The target is a bacterial addiction module antidote protein.

Target sequence: MLKTKKFDVINYLKTEKDIEEYLEVALENGDYSFIPVALADIARARKAMTAAARAAGVTRTNLYQSLSEEGHPAFETIAKVANSLGYRLTLVPVSKPAAKRDSGKAAKQQKAKQKVV

Starting minibinder sequence: MEELLRKIRKLVTEELREKGRLPIFPSGFSFIRFGGQGYQILTNEEFTREEAIEGVAQHIMEEITEAIKEILNN

Backbone model:
């Protein structure tokens, strides 16, 4: 049986490098529902949750619930929160690494099986 | 009492499977995020998602058991 301990993830997010690594892990997960959760954690770590709620046009409590593991935030909410944290959402073409070959295979999603939602 | 705890454990495990998030950092640091709480996985070895879920379920069941004991003894 694996041993575990409770912790608050923002205690792991001490530097901007820690935050960038966390965001990278969230983006690579393949479970896109984790991205709002990661943004909420980043907002907490930077003590910016109130500012993020104002940017999204909702209350702080509503934002906590919306970005939680059980939440289903509108894309506009996610974008406004990301913007308030200094991020800009962009779309990057999937330029088929196949033309460049196997960079997609090397960085390939090793992910666990796709889960519902 | 044991039957009740067994049923509770089953429900906790099912919720962890459905809603638990398991990010793994390049350093090997990993945790399950569940119910707004992080549960760090304490191992240097590779593990499956199911093994992580079982470890976190055990931790949660230990806390539930302690809470029940306090209520019944007070």
């Amino acid at each position: 049986m694996l041993k575990t301990k409770k912790f608050d993830v923002i205690n792991y997010l001490k530097t901007e490098k820690d935050i960038e690594e966390y965001l990278e892990v969230a983006l690579e997960n393949g479970d896109y529902s984790f991205i709002p959760v990661a943004l909420a954690d980043i907002a907490r770590a930077r003590k910016a949750m109130t500012a993020a709620a104002r940017a999204a046009g909702v209350t702080r409590t509503n934002l906590y619930q919306s970005l939680s593991e059980e939440g289903h935030p509108a894309f506009e909410t996610i974008a406004k929160v990301a913007n308030s944290l200094g991020y800009r959402l962009t779309l990057v073409p999937v330029s088929k690494p196949a033309a460049k070959r196997d960079s997609g295979k090397a960085a390939k999603q090793q992910k666990a099986k796709q889960k519902v939602v | 009492m044991e039957e009740l705890l067994r049923k509770i454990r089953k429900l906790v495990t099912e919720e962890l499977r459905e809603k638990g998030r398991l990010p793994i950092f390049p350093s090997g640091f990993s945790f399950i995020r569940f119910g707004g709480q992080g549960y760090q996985i304490l191992t240097n070895e590779e593990f499956t998602r199911e093994e992580a879920i079982e470890g976190v379920a055990q931790h949660i069941m230990e806390e539930i058991t302690e809470a029940i004991k306090e209520i019944l003894n007070n």

All structures, and the effect of every sequence change, are computed predictions rather than measurements.

## Variant 1: isoleucine 41 to tyrosine

Binder Ile41, in the third strand, rests against target Leu2. Replacing it with tyrosine likely disfavors complex formation, and the starting design remains the incumbent, the best design so far. The variant cannot be placed reliably on the target, so its contacts are unknown. The larger ring may fit poorly beside Leu2.

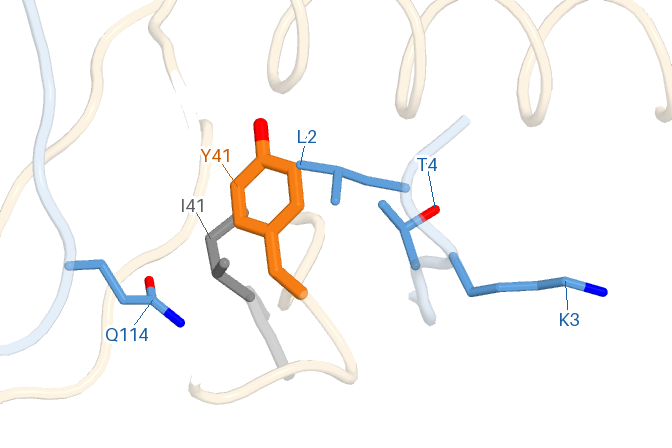
Isoleucine 41 to tyrosine, with the old side chain in gray, the new one in orange, and target Leu2, Lys3, Thr4 and Gln114 in blue. These views use one predicted model apiece and draw its polar contacts as dashes; the text counts only contacts that most of the models share.

## Variant 2: glutamate 18 to aspartate

Glu18, in the binder's first helix, has no consistent contact with the target. Put simply, the aspartate variant is predicted to stick just as before, and it is not kept. Asp18 also finds no steady partner, which probably explains why shortening this acidic side chain matters little.

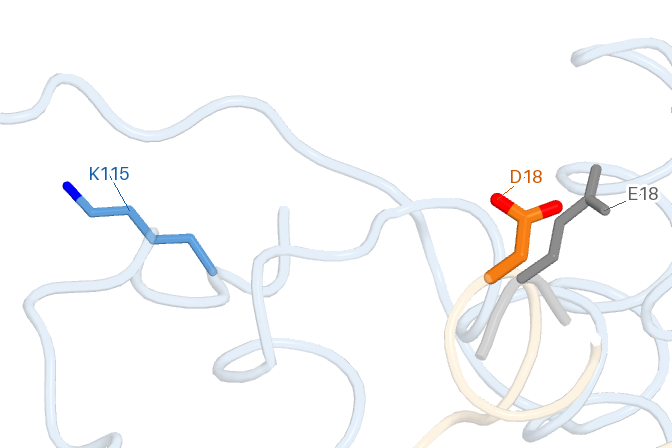
Glutamate 18 to aspartate, shown with target Lys115.

## Variant 3: tyrosine 39 to asparagine

Tyr39, in the binder's third strand, lies against target Lys6. Asparagine likely makes this a far looser binder than the incumbent, so tyrosine stays. No dependable bound arrangement emerges. A small polar amide may fail to cover the lysine's hydrocarbon stem as a ring can, and asparagine is also less suited to strands.

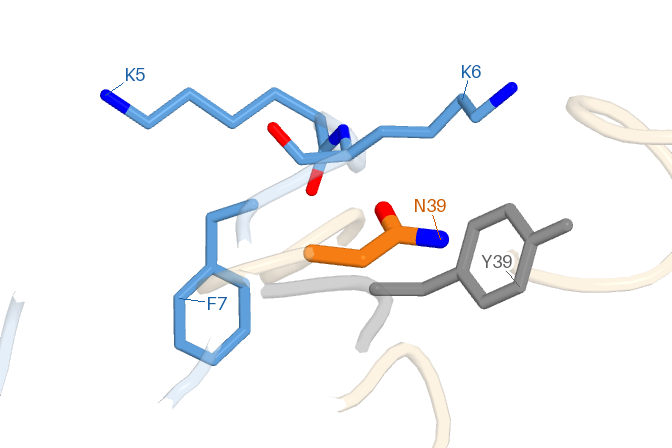
Tyrosine 39 to asparagine, with the variant overlaid on the earlier pose beside target Lys5, Lys6 and Phe7.

## Variant 4: proline 23 to isoleucine

Pro23, in the binder's first strand, touches the target's helical residues Val25 and Phe34. In a word, the prediction for isoleucine is better, and this variant becomes the incumbent.

Ile23 touches only Phe34. Contacts also lapse between binder Pro26, Phe31 and Gln40 and target Glu21, Tyr22 and Lys5, respectively, so added contact does not explain the gain. Isoleucine may instead support the strand by restoring the backbone NH and freedom that proline lacks.

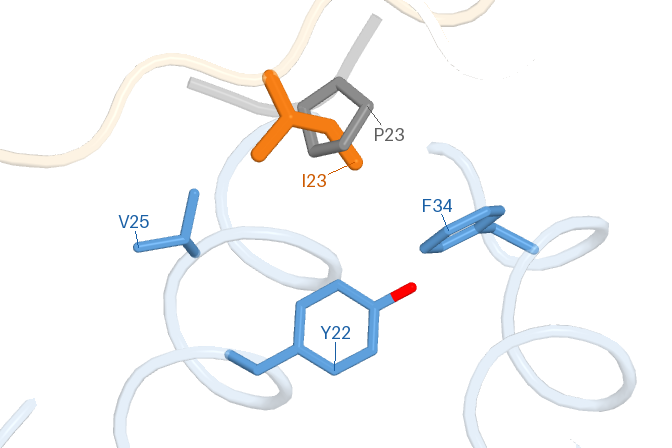
Proline 23 to isoleucine, shown with target Tyr22, Val25 and Phe34.

## Variant 5: glutamate 54 to leucine

Glu54, in the binder's second helix, only grazes target Met1. For binding, leucine is predicted to be neutral, and the incumbent stands. Leu54 is just as marginal a contact, apparently too peripheral for its hydrophobicity to help. Elsewhere, binder Ser27 gains a hydrogen bond to target Tyr12.

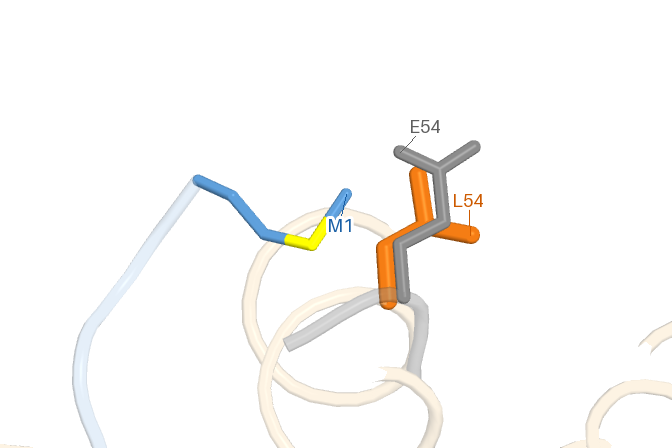
Glutamate 54 to leucine, shown with target Met1.

## Variant 6: glutamine 40 to proline

Gln40, in the binder's third strand, forms a backbone-to-backbone hydrogen bond with target Lys5 and leans on target Phe7. Modelled binding of the proline variant shows a large loss relative to the incumbent, which is retained. The variant has no reliable placement. Proline cannot donate a backbone hydrogen bond and tends to distort strands, so it probably disrupts the pairing between the two chains.

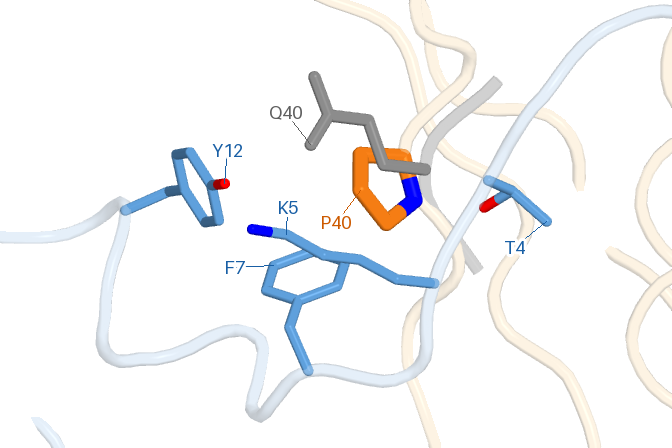
Glutamine 40 to proline, shown with target Thr4, Lys5, Phe7 and Tyr12.

## Variant 7: phenylalanine 34 to tyrosine

The binder's own Phe34, in its second strand, makes only glancing contact with target Glu69. Tyrosine likely leaves complex formation unaffected and is not adopted. Tyr34 still hardly reaches Glu69, suggesting that the added hydroxyl finds no useful partner. Binder Pro26 regains contact with target Glu21.

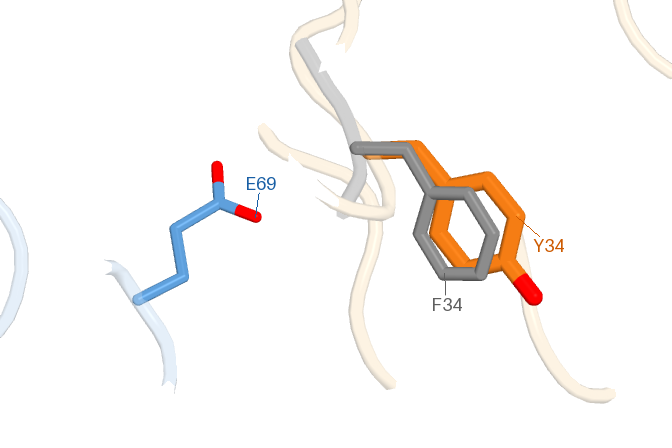
Phenylalanine 34 to tyrosine, shown with target Glu69.

## Variant 8: glycine 35 to tyrosine

Gly35 sits in a binder loop, just brushing target Glu69. With tyrosine here, the binder is expected to stick much as before, so glycine stays. Tyr35 only skims target Glu69 and Glu70, and the ring presumably buries too little surface to contribute.

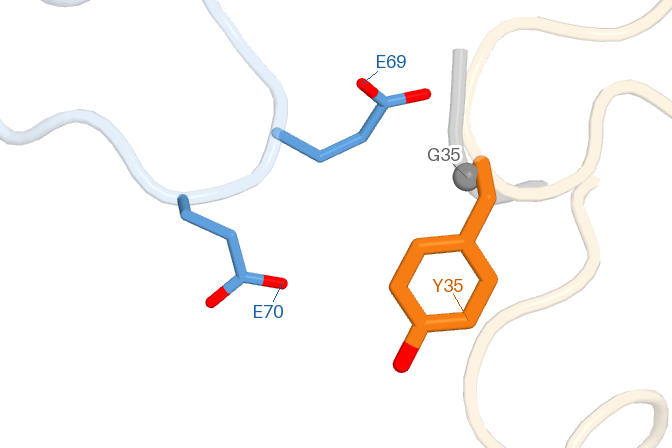
Glycine 35 to tyrosine, shown with target Glu69 and Glu70.

## Variant 9: glutamate 54 to histidine

Binder Glu54, on the second helix at the fringe of target Met1, is now replaced with histidine. This likely makes the binder neither tighter nor looser, and the incumbent is unchanged. His54 scarcely meets Met1. Binder Pro26 and Ser27 gain contacts with target Glu21 and Tyr12, while binder Phe25 loses target Val25. Three dissimilar residues fare alike at position 54, suggesting that it contributes little.

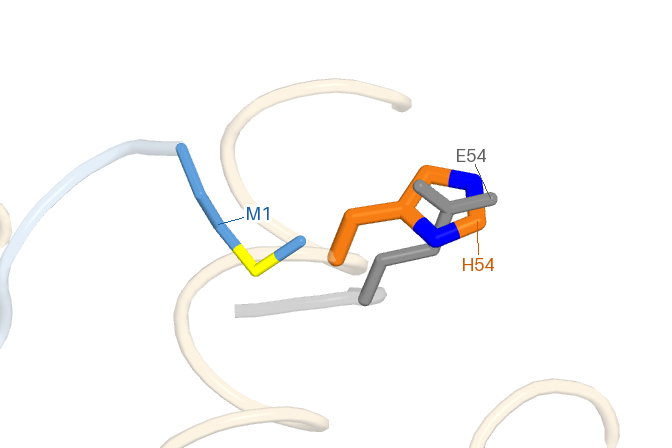
Glutamate 54 to histidine, shown with target Met1.

## Variant 10: glutamine 40 to arginine

Binder Gln40 pairs with the backbone of target Lys5 and touches target Phe7. The one-word prediction for arginine is neutral, and glutamine is retained. Arg40 preserves both interactions, and binder Pro26 picks up target Glu21. Together with the proline result, this suggests that position 40 depends more on its backbone than on the chemistry at its tip.

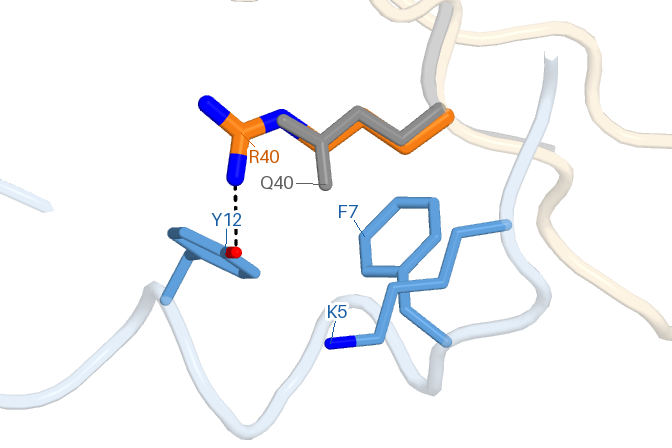
Glutamine 40 to arginine, shown with target Lys5, Phe7 and Tyr12.

## Variant 11: phenylalanine 25 to leucine

Phe25, in the binder's first strand, lies across Glu21, Tyr22 and Val25 of a target helix. For computed binding, leucine is neutral, and it is not carried forward. Leu25 keeps Tyr22 and Val25 but gives up Glu21, which binder Pro26 now touches. An aromatic ring therefore seems unnecessary on this patch.

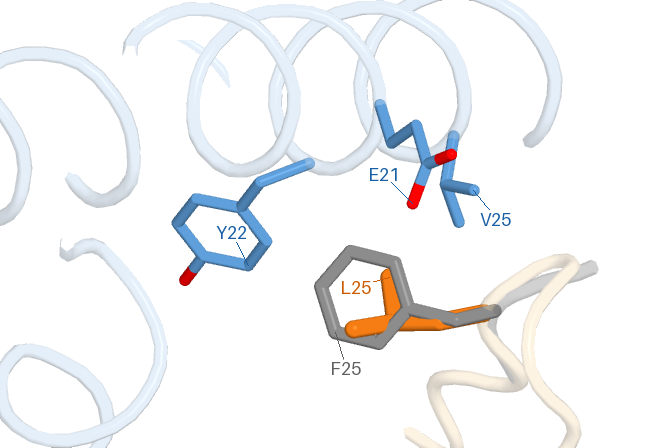
Phenylalanine 25 to leucine, with the old binder overlaid on the new pose beside target Glu21, Tyr22 and Val25.

## Variant 12: glycine 38 to alanine

Gly38, in the binder's third strand, shares a backbone hydrogen bond with target Phe7. Modelled binding of the alanine variant shows a gain, making it the incumbent.

Ala38 keeps the hydrogen bond and also packs against Phe7. Elsewhere, binder Pro26 meets target Glu21 and binder Phe47 meets target Lys113. The methyl group plausibly fills a small hydrophobic gap while making the strand less flexible.

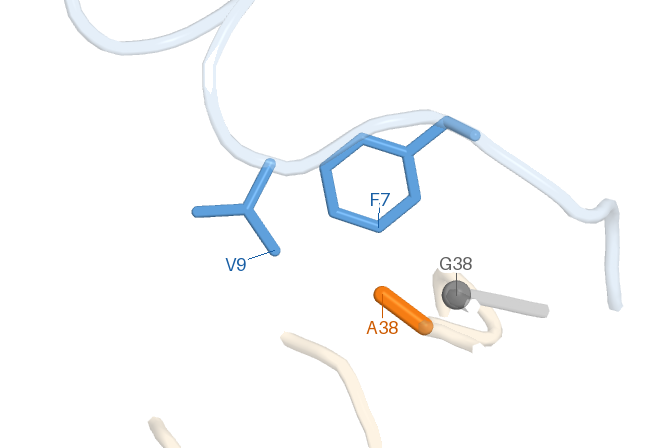
Glycine 38 to alanine, shown with target Phe7 and Val9.

## Variant 13: isoleucine 23 to phenylalanine

Ile23, in the binder's first strand, contacts target Phe34. Phenylalanine likely leaves complex formation unaffected, so isoleucine stays. Phe23 reaches target Val25 and Ala26 as well as Phe34, without evident benefit. This fits the idea that the earlier gain here comes from removing proline more than from extending the contact.

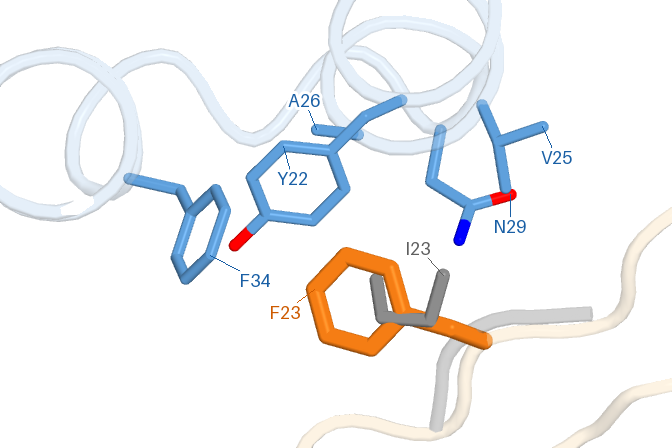
Isoleucine 23 to phenylalanine, shown with target Tyr22, Val25, Ala26, Asn29 and Phe34.

## Variant 14: glycine 28 to tyrosine

Gly28, in the binder's second strand, hydrogen-bonds through its backbone to target Lys113. Put simply, tyrosine is predicted to make the binder stick less tightly, and it is set aside. Tyr28 lies against target Tyr12 and Glu21, but the hydrogen bond disappears, as do the contacts of binder Pro26 with Glu21 and binder Phe47 with Lys113. The ring may displace its neighbors, or the backbone may need glycine's flexibility.

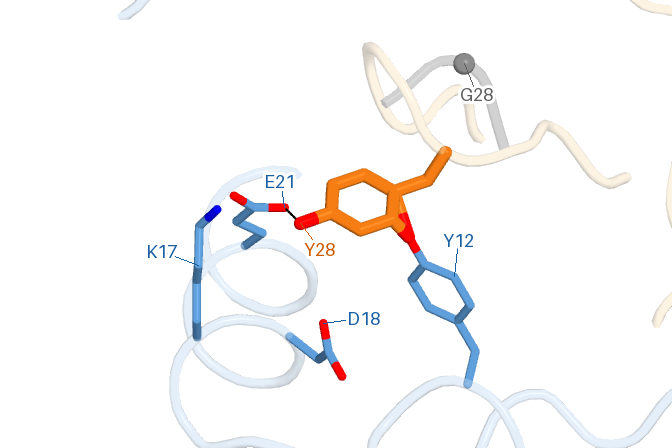
Glycine 28 to tyrosine, with the old binder overlaid on the new pose beside target Tyr12, Lys17, Asp18 and Glu21.

## Variant 15: phenylalanine 25 to methionine

In the incumbent, first-strand Phe25 touches target Tyr12, Glu21 and Tyr22. Methionine likely makes the binder tighter, and this variant becomes the incumbent.

Met25 keeps those partners and adds target Val25, although binder Pro26 loses Glu21 and binder Arg33 loses target Phe34. A flexible, unbranched chain may follow this helical surface better than a rigid ring or the branched leucine tried in an earlier background.

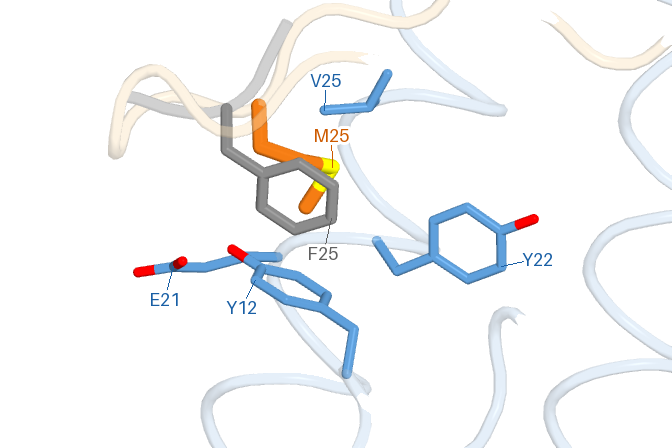
Phenylalanine 25 to methionine, shown with target Tyr12, Glu21, Tyr22 and Val25.

## Variant 16: alanine 38 to leucine

Ala38, in the binder's third strand, meets target Phe7 through both packing and a backbone hydrogen bond. In a word, the prediction for leucine is worse, and alanine remains. Leu38 keeps both interactions and reaches target Val9, but binder Phe31 loses Val9, while binder Arg33 regains target Phe34. The site appears to have room for a methyl group, with leucine crowding out Phe31.

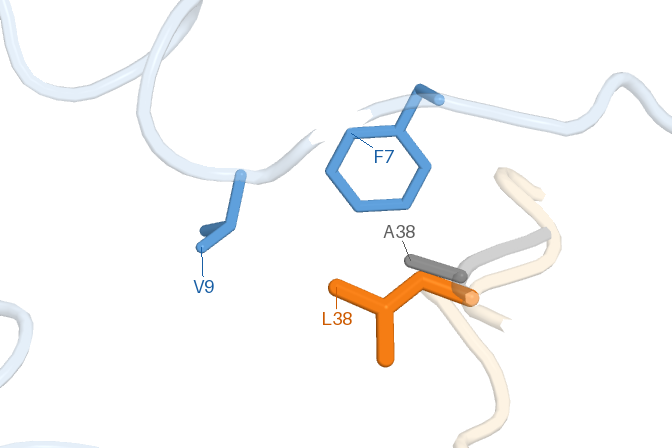
Alanine 38 to leucine, shown with target Phe7 and Val9.

## Variant 17: phenylalanine 31 to aspartate

Phe31, in the binder's second strand, covers target Phe7 and Val9. For binding, aspartate is predicted to be detrimental, and the incumbent stands. Asp31 retains only Phe7. Binder Arg33 shifts toward target Val9, Tyr22 and Phe34, giving up target Val37 and its salt bridge to target Glu69. Placing a charge on a hydrophobic patch is the probable cost, perhaps compounded by this rearrangement.

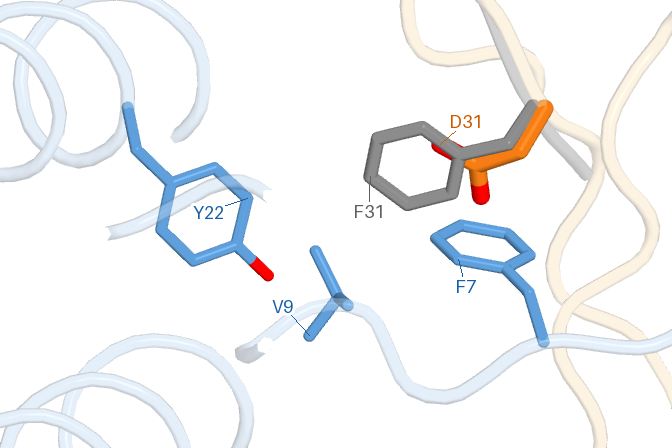
Phenylalanine 31 to aspartate, shown with target Phe7, Val9 and Tyr22.

## The final design

The best design overall is variant 15, which combines proline 23 to isoleucine, glycine 38 to alanine and phenylalanine 25 to methionine. It is predicted to bind far better than the start, with a confidently modelled interface.

Final sequence: MEELLRKIRKLVTEELREKGRLIIMPSGFSFIRFGGQAYQILTNEEFTREEAIEGVAQHIMEEITEAIKEILNN

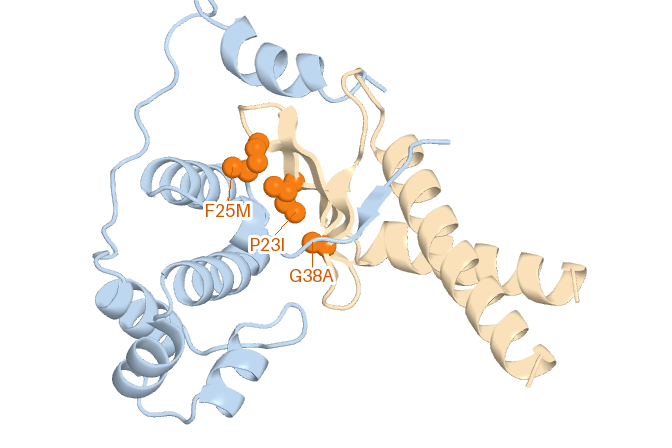
The final complex, with the target in pale blue, the binder in pale orange, and the side chains that differ from the start as orange spheres.

## What the target wants from a binder

The predictions favor a binder strand running along the target's N-terminal segment, with backbone hydrogen bonds from binder positions 38, 40 and 42 to target Phe7, Lys5 and Lys3. Among the residues tried, they prefer small alanine at 38, aromatic tyrosine at 39 and aliphatic isoleucine at 41, while 40 accepts glutamine or arginine.

They also favor hydrophobic side chains on the other binder strands: phenylalanine at 31 over target Phe7 and Val9, flexible methionine at 25 against the target's helices, and isoleucine or phenylalanine at 23 against target Phe34. Binder Phe29 adds packing, and binder Arg21, Arg33 and Glu63 form salt bridges, though no variant tests them. The replacements at peripheral binder positions 18, 34, 35 and 54 make little predicted difference.

The predictions argue against proline at strand positions 23 and 40, small polar or charged residues in place of the rings at 31 and 39, and bulky replacements at 28, 38 and 41.